Designing an antibody against mouse Stard4

How does an antibody grip a surface where lysines and arginines lie beside exposed leucines and small polar side chains? Charged groups need partners when they leave water, while nonpolar patches need a close fit. This site on mouse StAR-related lipid transfer protein 4 (Stard4) poses both problems. None of these antibodies was made or tested, and all structures and binding effects are predictions.

Target: ASISTKLQNTLIQYHSIKEDEWRVAKKVKDVTVWRKPSEEFNGYLYKAQGVMDDVVNNVIDHIRPGPWRLDWDRLMTSLDVLEHFEENCCVMRYTTAGQLLNIISPREFVDFSYTVGYEEGLLSCGVSVEWSETRPEFVRGYNHPCGWFCVPLKDSPSQSLLTGYIQTDLRGMIPQSAVDTAMASTLANFYSDLRKGLR

Starting antibody Fv: VH: QVQLQESGPGLVKPSQTLSLTCTVSGYSISSGYYWGWIRQHPGKGLEWIGSIYHSGSTYYNPSLKSLVTISADTSKNQFSLKLSSVTAADTAVYYCAREVDYYFSEGYMDVWGQGTTVTVSS VL: DIQMTQSPSSVSASVGDRVTITCKASQGINSYLAWYQQKPGKAPEPLIYAASYLQSGVPSRFSGSGSGTDFTLTISSLQPEDFATYYCQQSYSTPYTFGQGTKLEIK

Structure prediction before any mutation:
Amino acid sequence: ASISTKLQNTLIQYHSIKEDEWRVAKKVKDVTVWRKPSEEFNGYLYKAQGVMDDVVNNVIDHIRPGPWRLDWDRLMTSLDVLEHFEENCCVMRYTTAGQLLNIISPREFVDFSYTVGYEEGLLSCGVSVEWSETRPEFVRGYNHPCGWFCVPLKDSPSQSLLTGYIQTDLRGMIPQSAVDTAMASTLANFYSDLRKGLR
Amino acid sequence: QVQLQESGPGLVKPSQTLSLTCTVSGYSISSGYYWGWIRQHPGKGLEWIGSIYHSGSTYYNPSLKSLVTISADTSKNQFSLKLSSVTAADTAVYYCAREVDYYFSEGYMDVWGQGTTVTVSS
Amino acid sequence: DIQMTQSPSSVSASVGDRVTITCKASQGINSYLAWYQQKPGKAPEPLIYAASYLQSGVPSRFSGSGSGTDFTLTISSLQPEDFATYYCQQSYSTPYTFGQGTKLEIK
């Protein structure tokens, strides 16, 4: 409860950051990715935005922990719900594929996930939590407060605007230039993969 | 083993519509990737025309003056290019290509067709 | 649109030479750059993606470097099959754009 309120307030604060604080990192196929230095760790807070050709509920249902995520997200290799608190919050453990010829080796994350209303849409957000069980085939990463805002487009009721905030500490010994390249590409690919996975 | 093959008329008259088809073998266009058209002008090099995802989503180069339409026919494993109202400036070798759609090679053309020469002349 | 400018336009070299080709973007593109090789009468073939990563099957004498606006393709010891035209392409933003090409000729 207190984690969910703090997490929600943090994401709303990120959503209020003025446009001139962001620098463009990639802009392809109607998706723009920006970044700025993170206040949480030595790295970047990324912002991404693009229009989805679906309604808010279906878009967020494909992002939040659930049965659809592994069908479309090519980076995510497994997802387990470890603890289920309420319909809208859980602790999940997920893994990601290796990237850049395994320069970024497979990662695992254990995240608190919380979905809540935001304006006429939804916010699905998360943050990594402490979890003592580790597995030797994965590097344990850490997601600082992150999330996806999805609101309907005013003049287009079958579409929604999806805005994400991501700040991931991949941990391990990875060159910073590889991290920077991977994060912006991963966010752009998130949109393209999600668009292909929505019916 | 993935192969792309362009087909269509090599000569088109000004103001007519240029129509090309790319036939894909060794991979189903409904299984992923974007499918694109690139042309190569004599002395001007390569120009990206546009790309399509098999479900119909298209992205076009806004600098082209002709009306561009790219479409896909998944039942024939083909995708097509139409350019309306062509001029001599549209004379080029036209390539179809597979555009990578994930990770760090997004936007990179990893398989190309052999190319087909199209001349716009009266 | 992002303009990609290659230099030199052409270069003459001998088998065994080290050759460097440059590509400059009109604005920062991070590392979202690819290189292609095109032999006469053939389609371009992929060489390098993400500025420095070799496509599968590409010989190790090819290497790429750079980020931001300035990029290089280096061939450490030319072989006869390397005489071709080389193109860079940015994938930082759509529309994707290509350099005008660098022709590598036998001396």

H: and L: mark the antibody's heavy and light chains, and unprefixed residues belong to the target. Numbering is sequential along each chain. Each step mutates the working design, the best so far.

Step 1. In CDR-H3, H:D101 forms salt bridges with R74 and K196, while H:F104 rests against Q99, L100, T181, A182 and S185. What does H:D101E + H:F104D do?

Result: The pair is predicted to weaken binding greatly and is dropped. H:E101 keeps both bridges but lies near the negative D193, and H:D104 only grazes L100 and L101. Lost ring packing and a poorer fit of the longer acid may both contribute.

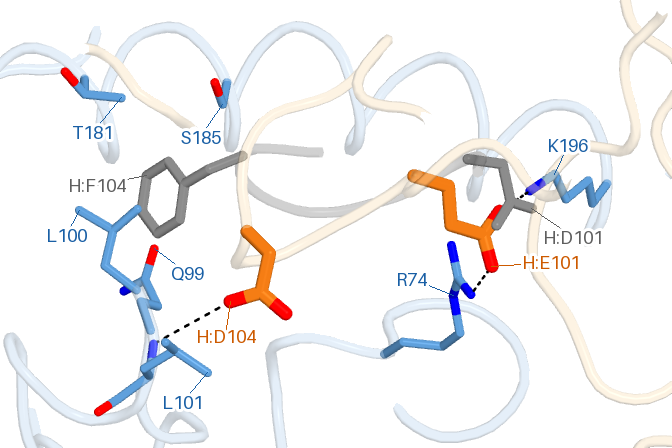
H:D101E + H:F104D near R74, L100 and K196, with old side chains gray, new ones orange and target residues blue. The close-ups each come from a single predicted structure, whose polar contacts are dashed; the discussion ignores those that don't recur across predictions.

Step 2. H:E106, in the same loop, only brushes K26, V28, S185, A188 and N189. What if H:F104D + H:E106F moves the ring there from beside L100?

Result: Predicted binding probably weakens, so neither mutation stays. H:F106 lies against K26, V28, K29, A188 and N189, and H:D104 hydrogen-bonds to the L100 backbone. These gains may not repay the loss of the original ring and of a hydrogen bond from L:Y32 to S185.

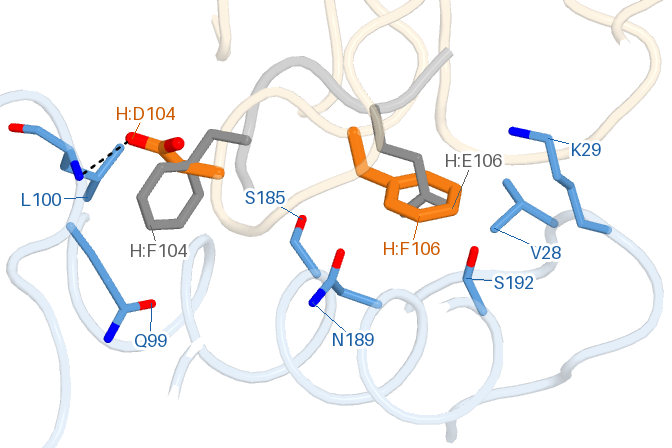
H:F104D + H:E106F with V28, K29, L100 and N189.

Step 3. H:S105 has no stable target contact. How does H:F104E + H:S105G fare, trimming this serine and replacing the ring beside L100 with a longer acid?

Result: It probably weakens predicted binding and is set aside. H:E104 hydrogen-bonds to the L100 backbone, but H:D101 loses its bridge to K196 and L:Y32 its bond to S185. Glycine may loosen the loop.

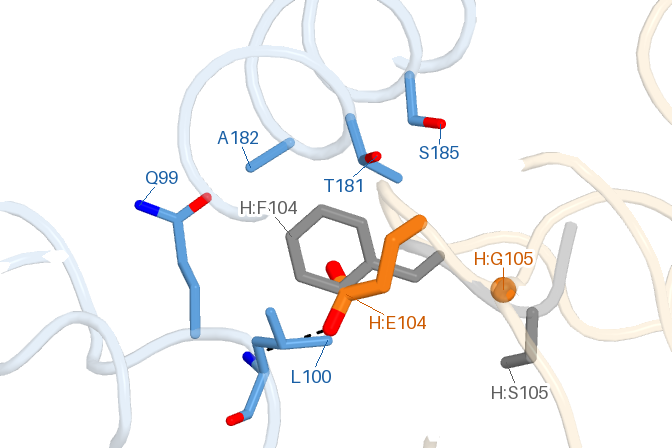
H:F104E + H:S105G beside Q99, L100 and S185.

Step 4. H:F104 spans the gap between the L100 loop and the T181 helix. What happens when H:F104Y adds a hydroxyl?

Result: Binding is predicted to stay about the same, and phenylalanine remains. Tyrosine retains only the L100 contact, suggesting that the ring's wider contacts are dispensable.

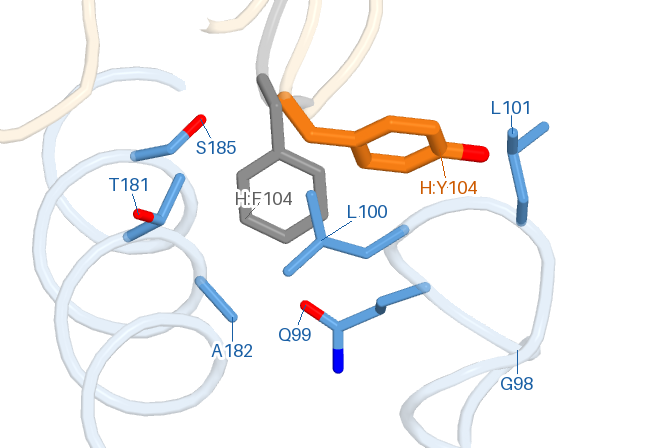
H:F104Y among Q99, L100, T181 and S185.

Step 5. What about H:F104D + H:S105A, which exchanges that ring for aspartate and its noncontacting neighbor for alanine?

Result: This pair is predicted to strengthen binding and enters the working design. H:D104 touches L100, H:A105 makes no lasting contact, and L:Y53 gains contact with L101. These contacts do not readily explain the gain. Since H:F104D also appears in losing pairs, its companion mutation seems to matter.

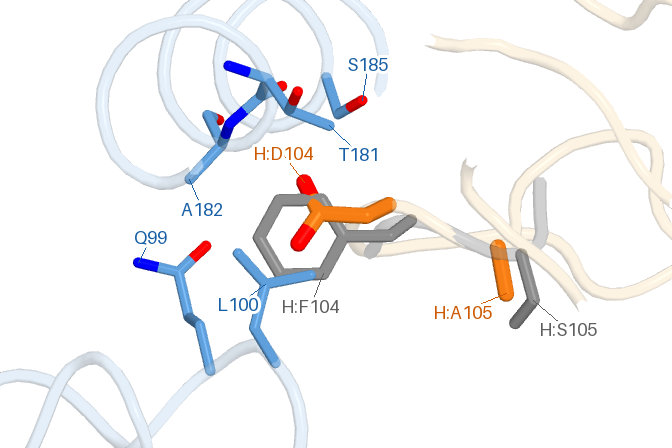
H:F104D + H:S105A near Q99, L100 and T181.

Step 6. L:T94 in CDR-L3 touches V28 and hydrogen-bonds to the backbones of K27 and K29. H:H54 and H:A105 lack steady contacts. Where does H:H54D + H:A105S + L:T94F lead?

Result: The trio is predicted to weaken binding sharply and is discarded. No reliable bound structure emerges, so new contacts cannot be read. A bulky ring may disrupt the close pairing with the target strand, though its effect is not isolated.

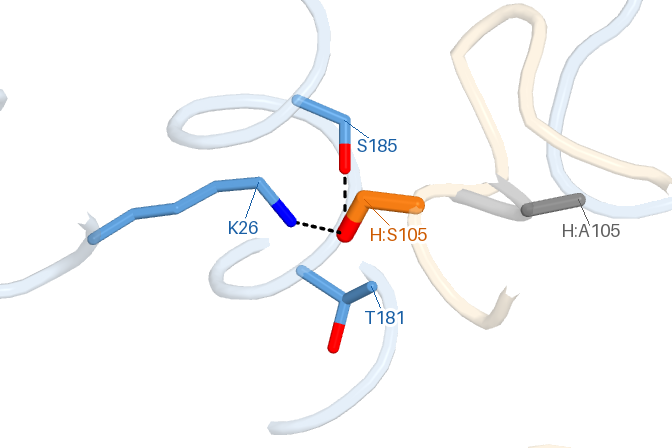
H:A105S with K26, T181 and S185.

Step 7. L:Y96 hydrogen-bonds to K29, while H:G32 and H:A105 have no regular target partner. What follows from H:G32D + H:A105S + L:Y96F?

Result: Predicted binding hardly moves, and the working design stands. H:D32 forms a salt bridge with R74, while L:F96, lacking the hydroxyl, merely skims V28 and K29. Gain and loss may cancel.

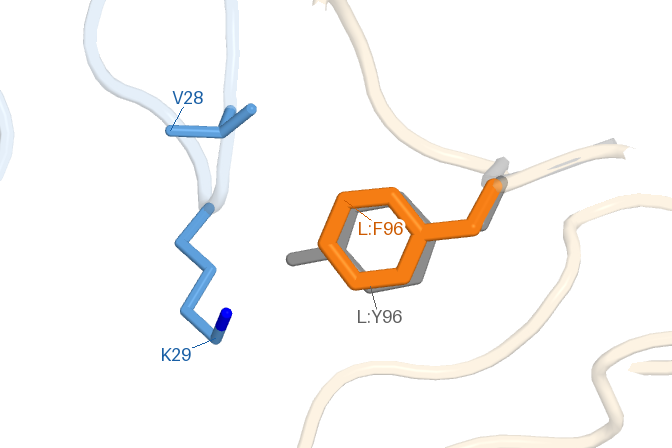
L:Y96F beside V28 and K29.

Step 8. H:D104 sits against the nonpolar L100, and H:A105 has no settled contact. How does H:D104L + H:A105S compare?

Result: It is predicted to weaken binding slightly and is not kept. H:L104 reaches both L100 and T181, but L:Y53 loses L100. Matching leucine to leucine brings no net benefit here, perhaps because alanine suits the loop better than serine does.

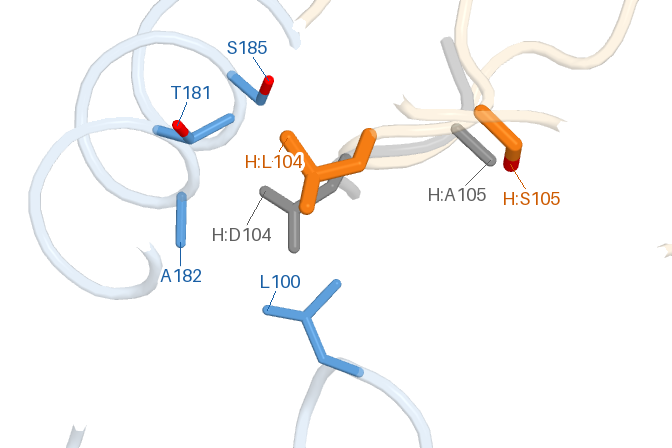
H:D104L + H:A105S near L100 and T181.

Step 9. L:N30 in CDR-L1 hydrogen-bonds to the A25 backbone. L:Y92 in CDR-L3 lies along V24, A25 and K26, bonding to the V24 and K27 backbones. H:A105 remains unengaged. What does H:A105I + L:N30Y + L:Y92W bring?

Result: These mutations are predicted to strengthen binding greatly, and all are carried forward. The antibody shifts, placing L:Y30 against D180 and T181. L:W92 contacts K26, T181 and A184 and hydrogen-bonds to the A25 backbone. H:I105 scarcely reaches L101, and H:D101 loses its R74 bridge. The larger rings plausibly help by covering the helix's small side chains, but no single mutation can claim the gain.

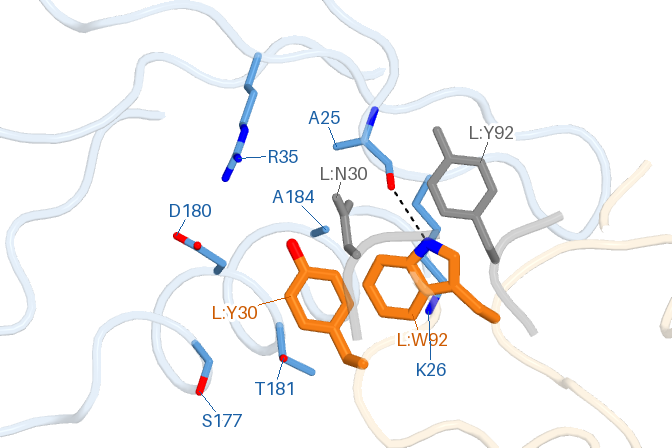
L:N30Y + L:Y92W with A25, K26, D180, T181 and A184.

Step 10. L:Y30 now covers D180 and T181, L:S93 hydrogen-bonds to the K27 backbone, and H:T58 grazes D30. What comes of H:T58H + L:Y30R + L:S93D?

Result: Binding is predicted to weaken severely, so the set is rejected. The antibody cannot be placed with confidence, leaving the cause unclear. Arginine near D180 and aspartate near K27 look complementary, but stripping water from these charges may cost more than pairing returns.

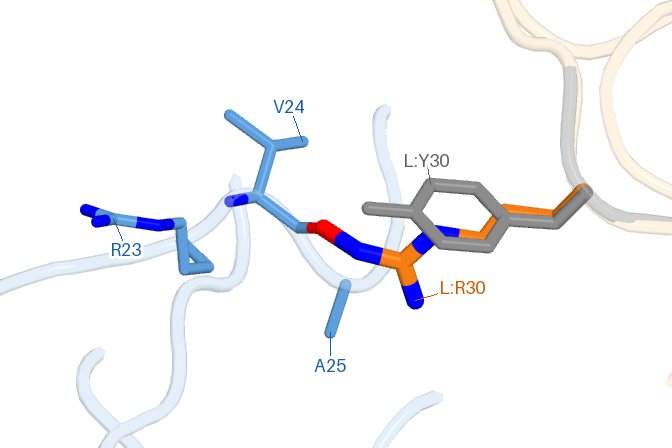
L:Y30R with R23, V24 and A25, the previous antibody overlaid on the new pose.

Step 11. L:Y30 rests on D180 and T181, L:Y53 touches L101, and H:Y102 brushes R74. H:S57 and L:K24 lack stable contacts. What is the effect of H:S57N + H:Y102E + L:K24R + L:Y30W + L:Y53T?

Result: Together they are predicted to strengthen binding slightly, and they join the working design. L:W30 extends the helix contact to S177, and H:N57 meets R195. H:E102 still only brushes R74, while L:R24 and L:T53 have no steady partners. H:D101 regains its R74 bridge, and H:E106 hydrogen-bonds to N189. Several small gains may add up.

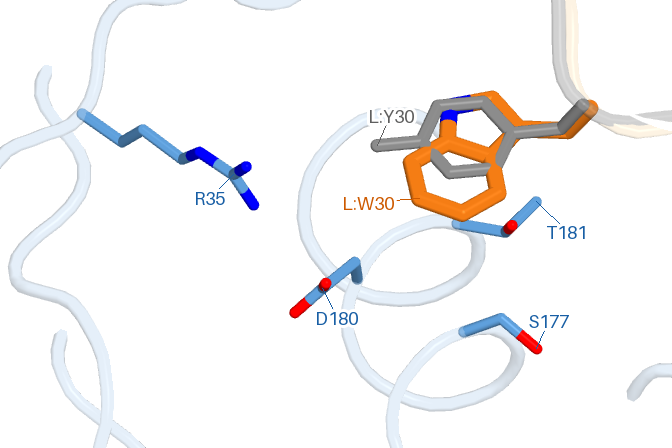
L:Y30W beside S177, D180 and T181.

Step 12. H:S55 in CDR-H2 touches R199, and L:W30 covers S177, D180 and T181. What if H:S55Y + L:W30S enlarges one and shrinks the other?

Result: Predicted binding is essentially unchanged, and neither is adopted. L:S30 hydrogen-bonds to T181, while H:Y55 lies against K196 and R199 and bonds to the K196 backbone. These contacts may compensate for the missing tryptophan, or that ring may matter little.

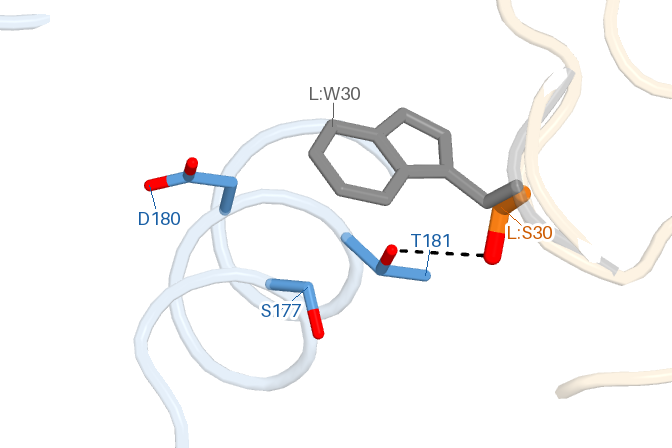
L:W30S with S177, D180 and T181.

Step 13. L:G28 has no steady contact, L:W30 lies on the helix, and L:S93 bonds to the K27 backbone. How does L:G28D + L:W30Y + L:S93Y fare?

Result: No clear change in binding is predicted, so the working design stays. L:D28 finds no partner, L:Y30 gives up S177, and L:Y93 trades the hydrogen bond for packing against K26 and K27, possibly an even exchange.

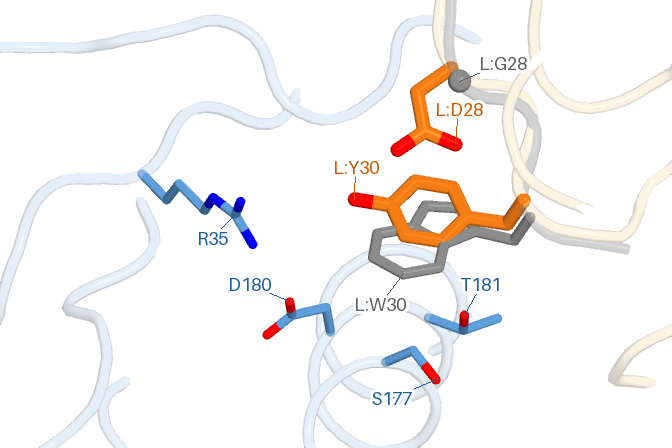
L:G28D + L:W30Y with R35, S177, D180 and T181.

Step 14. H:E102 lies at the fringe of R74, and L:W30 contacts S177, D180 and T181. What does H:E102T + L:W30Y do?

Result: Binding is predicted to remain about level, and the pair is not retained. H:T102 also just grazes R74, and L:Y30 keeps D180 and T181. Neither the acid nor the S177 contact appears essential.

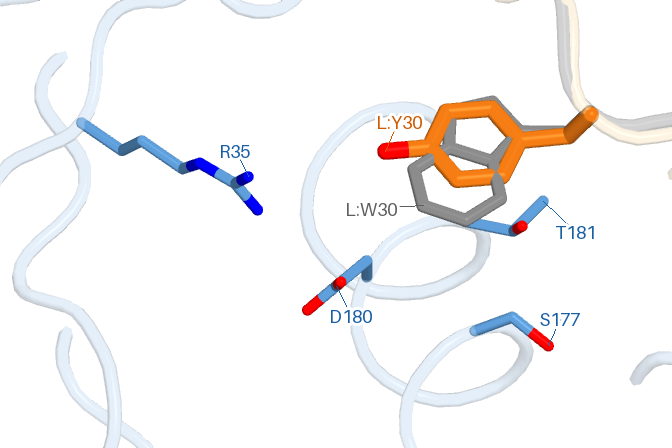
L:W30Y near S177, D180 and T181.

The best design comes from step 11 and is predicted to bind far more strongly than the start, with a confidently modelled interface. It carries H:S57N + H:Y102E + H:F104D + H:S105I + L:K24R + L:N30W + L:Y53T + L:Y92W.

Final antibody Fv: VH: QVQLQESGPGLVKPSQTLSLTCTVSGYSISSGYYWGWIRQHPGKGLEWIGSIYHSGNTYYNPSLKSLVTISADTSKNQFSLKLSSVTAADTAVYYCAREVDEYDIEGYMDVWGQGTTVTVSS VL: DIQMTQSPSSVSASVGDRVTITCRASQGIWSYLAWYQQKPGKAPEPLIYAASTLQSGVPSRFSGSGSGTDFTLTISSLQPEDFATYYCQQSWSTPYTFGQGTKLEIK

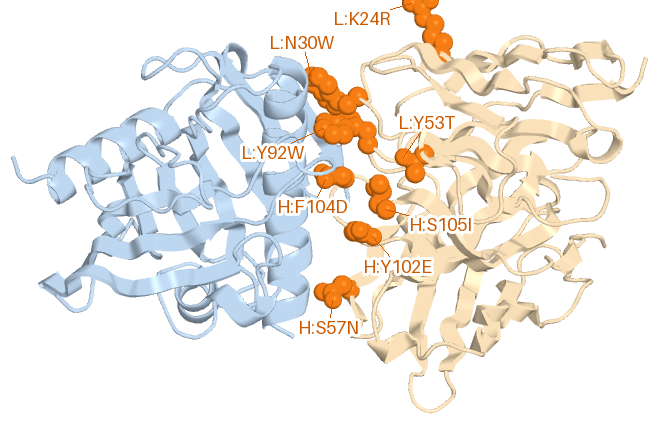
The final complex, with Stard4 pale blue, the antibody pale orange and side chains that differ from the start as orange spheres.

What, then, does Stard4 want? The predictions favor aromatic packing on the helix around T181, with L:W92 reaching from A184 across to K26. Tryptophan or tyrosine suits L:30, although serine is tolerated alongside H:S55Y. The small L:T94 pairs with the target backbone at K27 and K29. The basic residues have acidic or polar partners: H:E99 and L:Y96 for K29, and the short H:D101 for R74 and K196. Tyrosines H:Y34, H:Y53, H:Y59 and H:Y103 pack around these charges. Beside L100, the favored choice is aspartate at H:104, followed by nonpolar alanine or isoleucine.

The predictions disfavor combinations that lengthen H:D101, put a bulky ring at L:94, or bring arginine to L:30 and aspartate to L:93. Each warning comes from mutations made together, so it applies most firmly to the whole combination.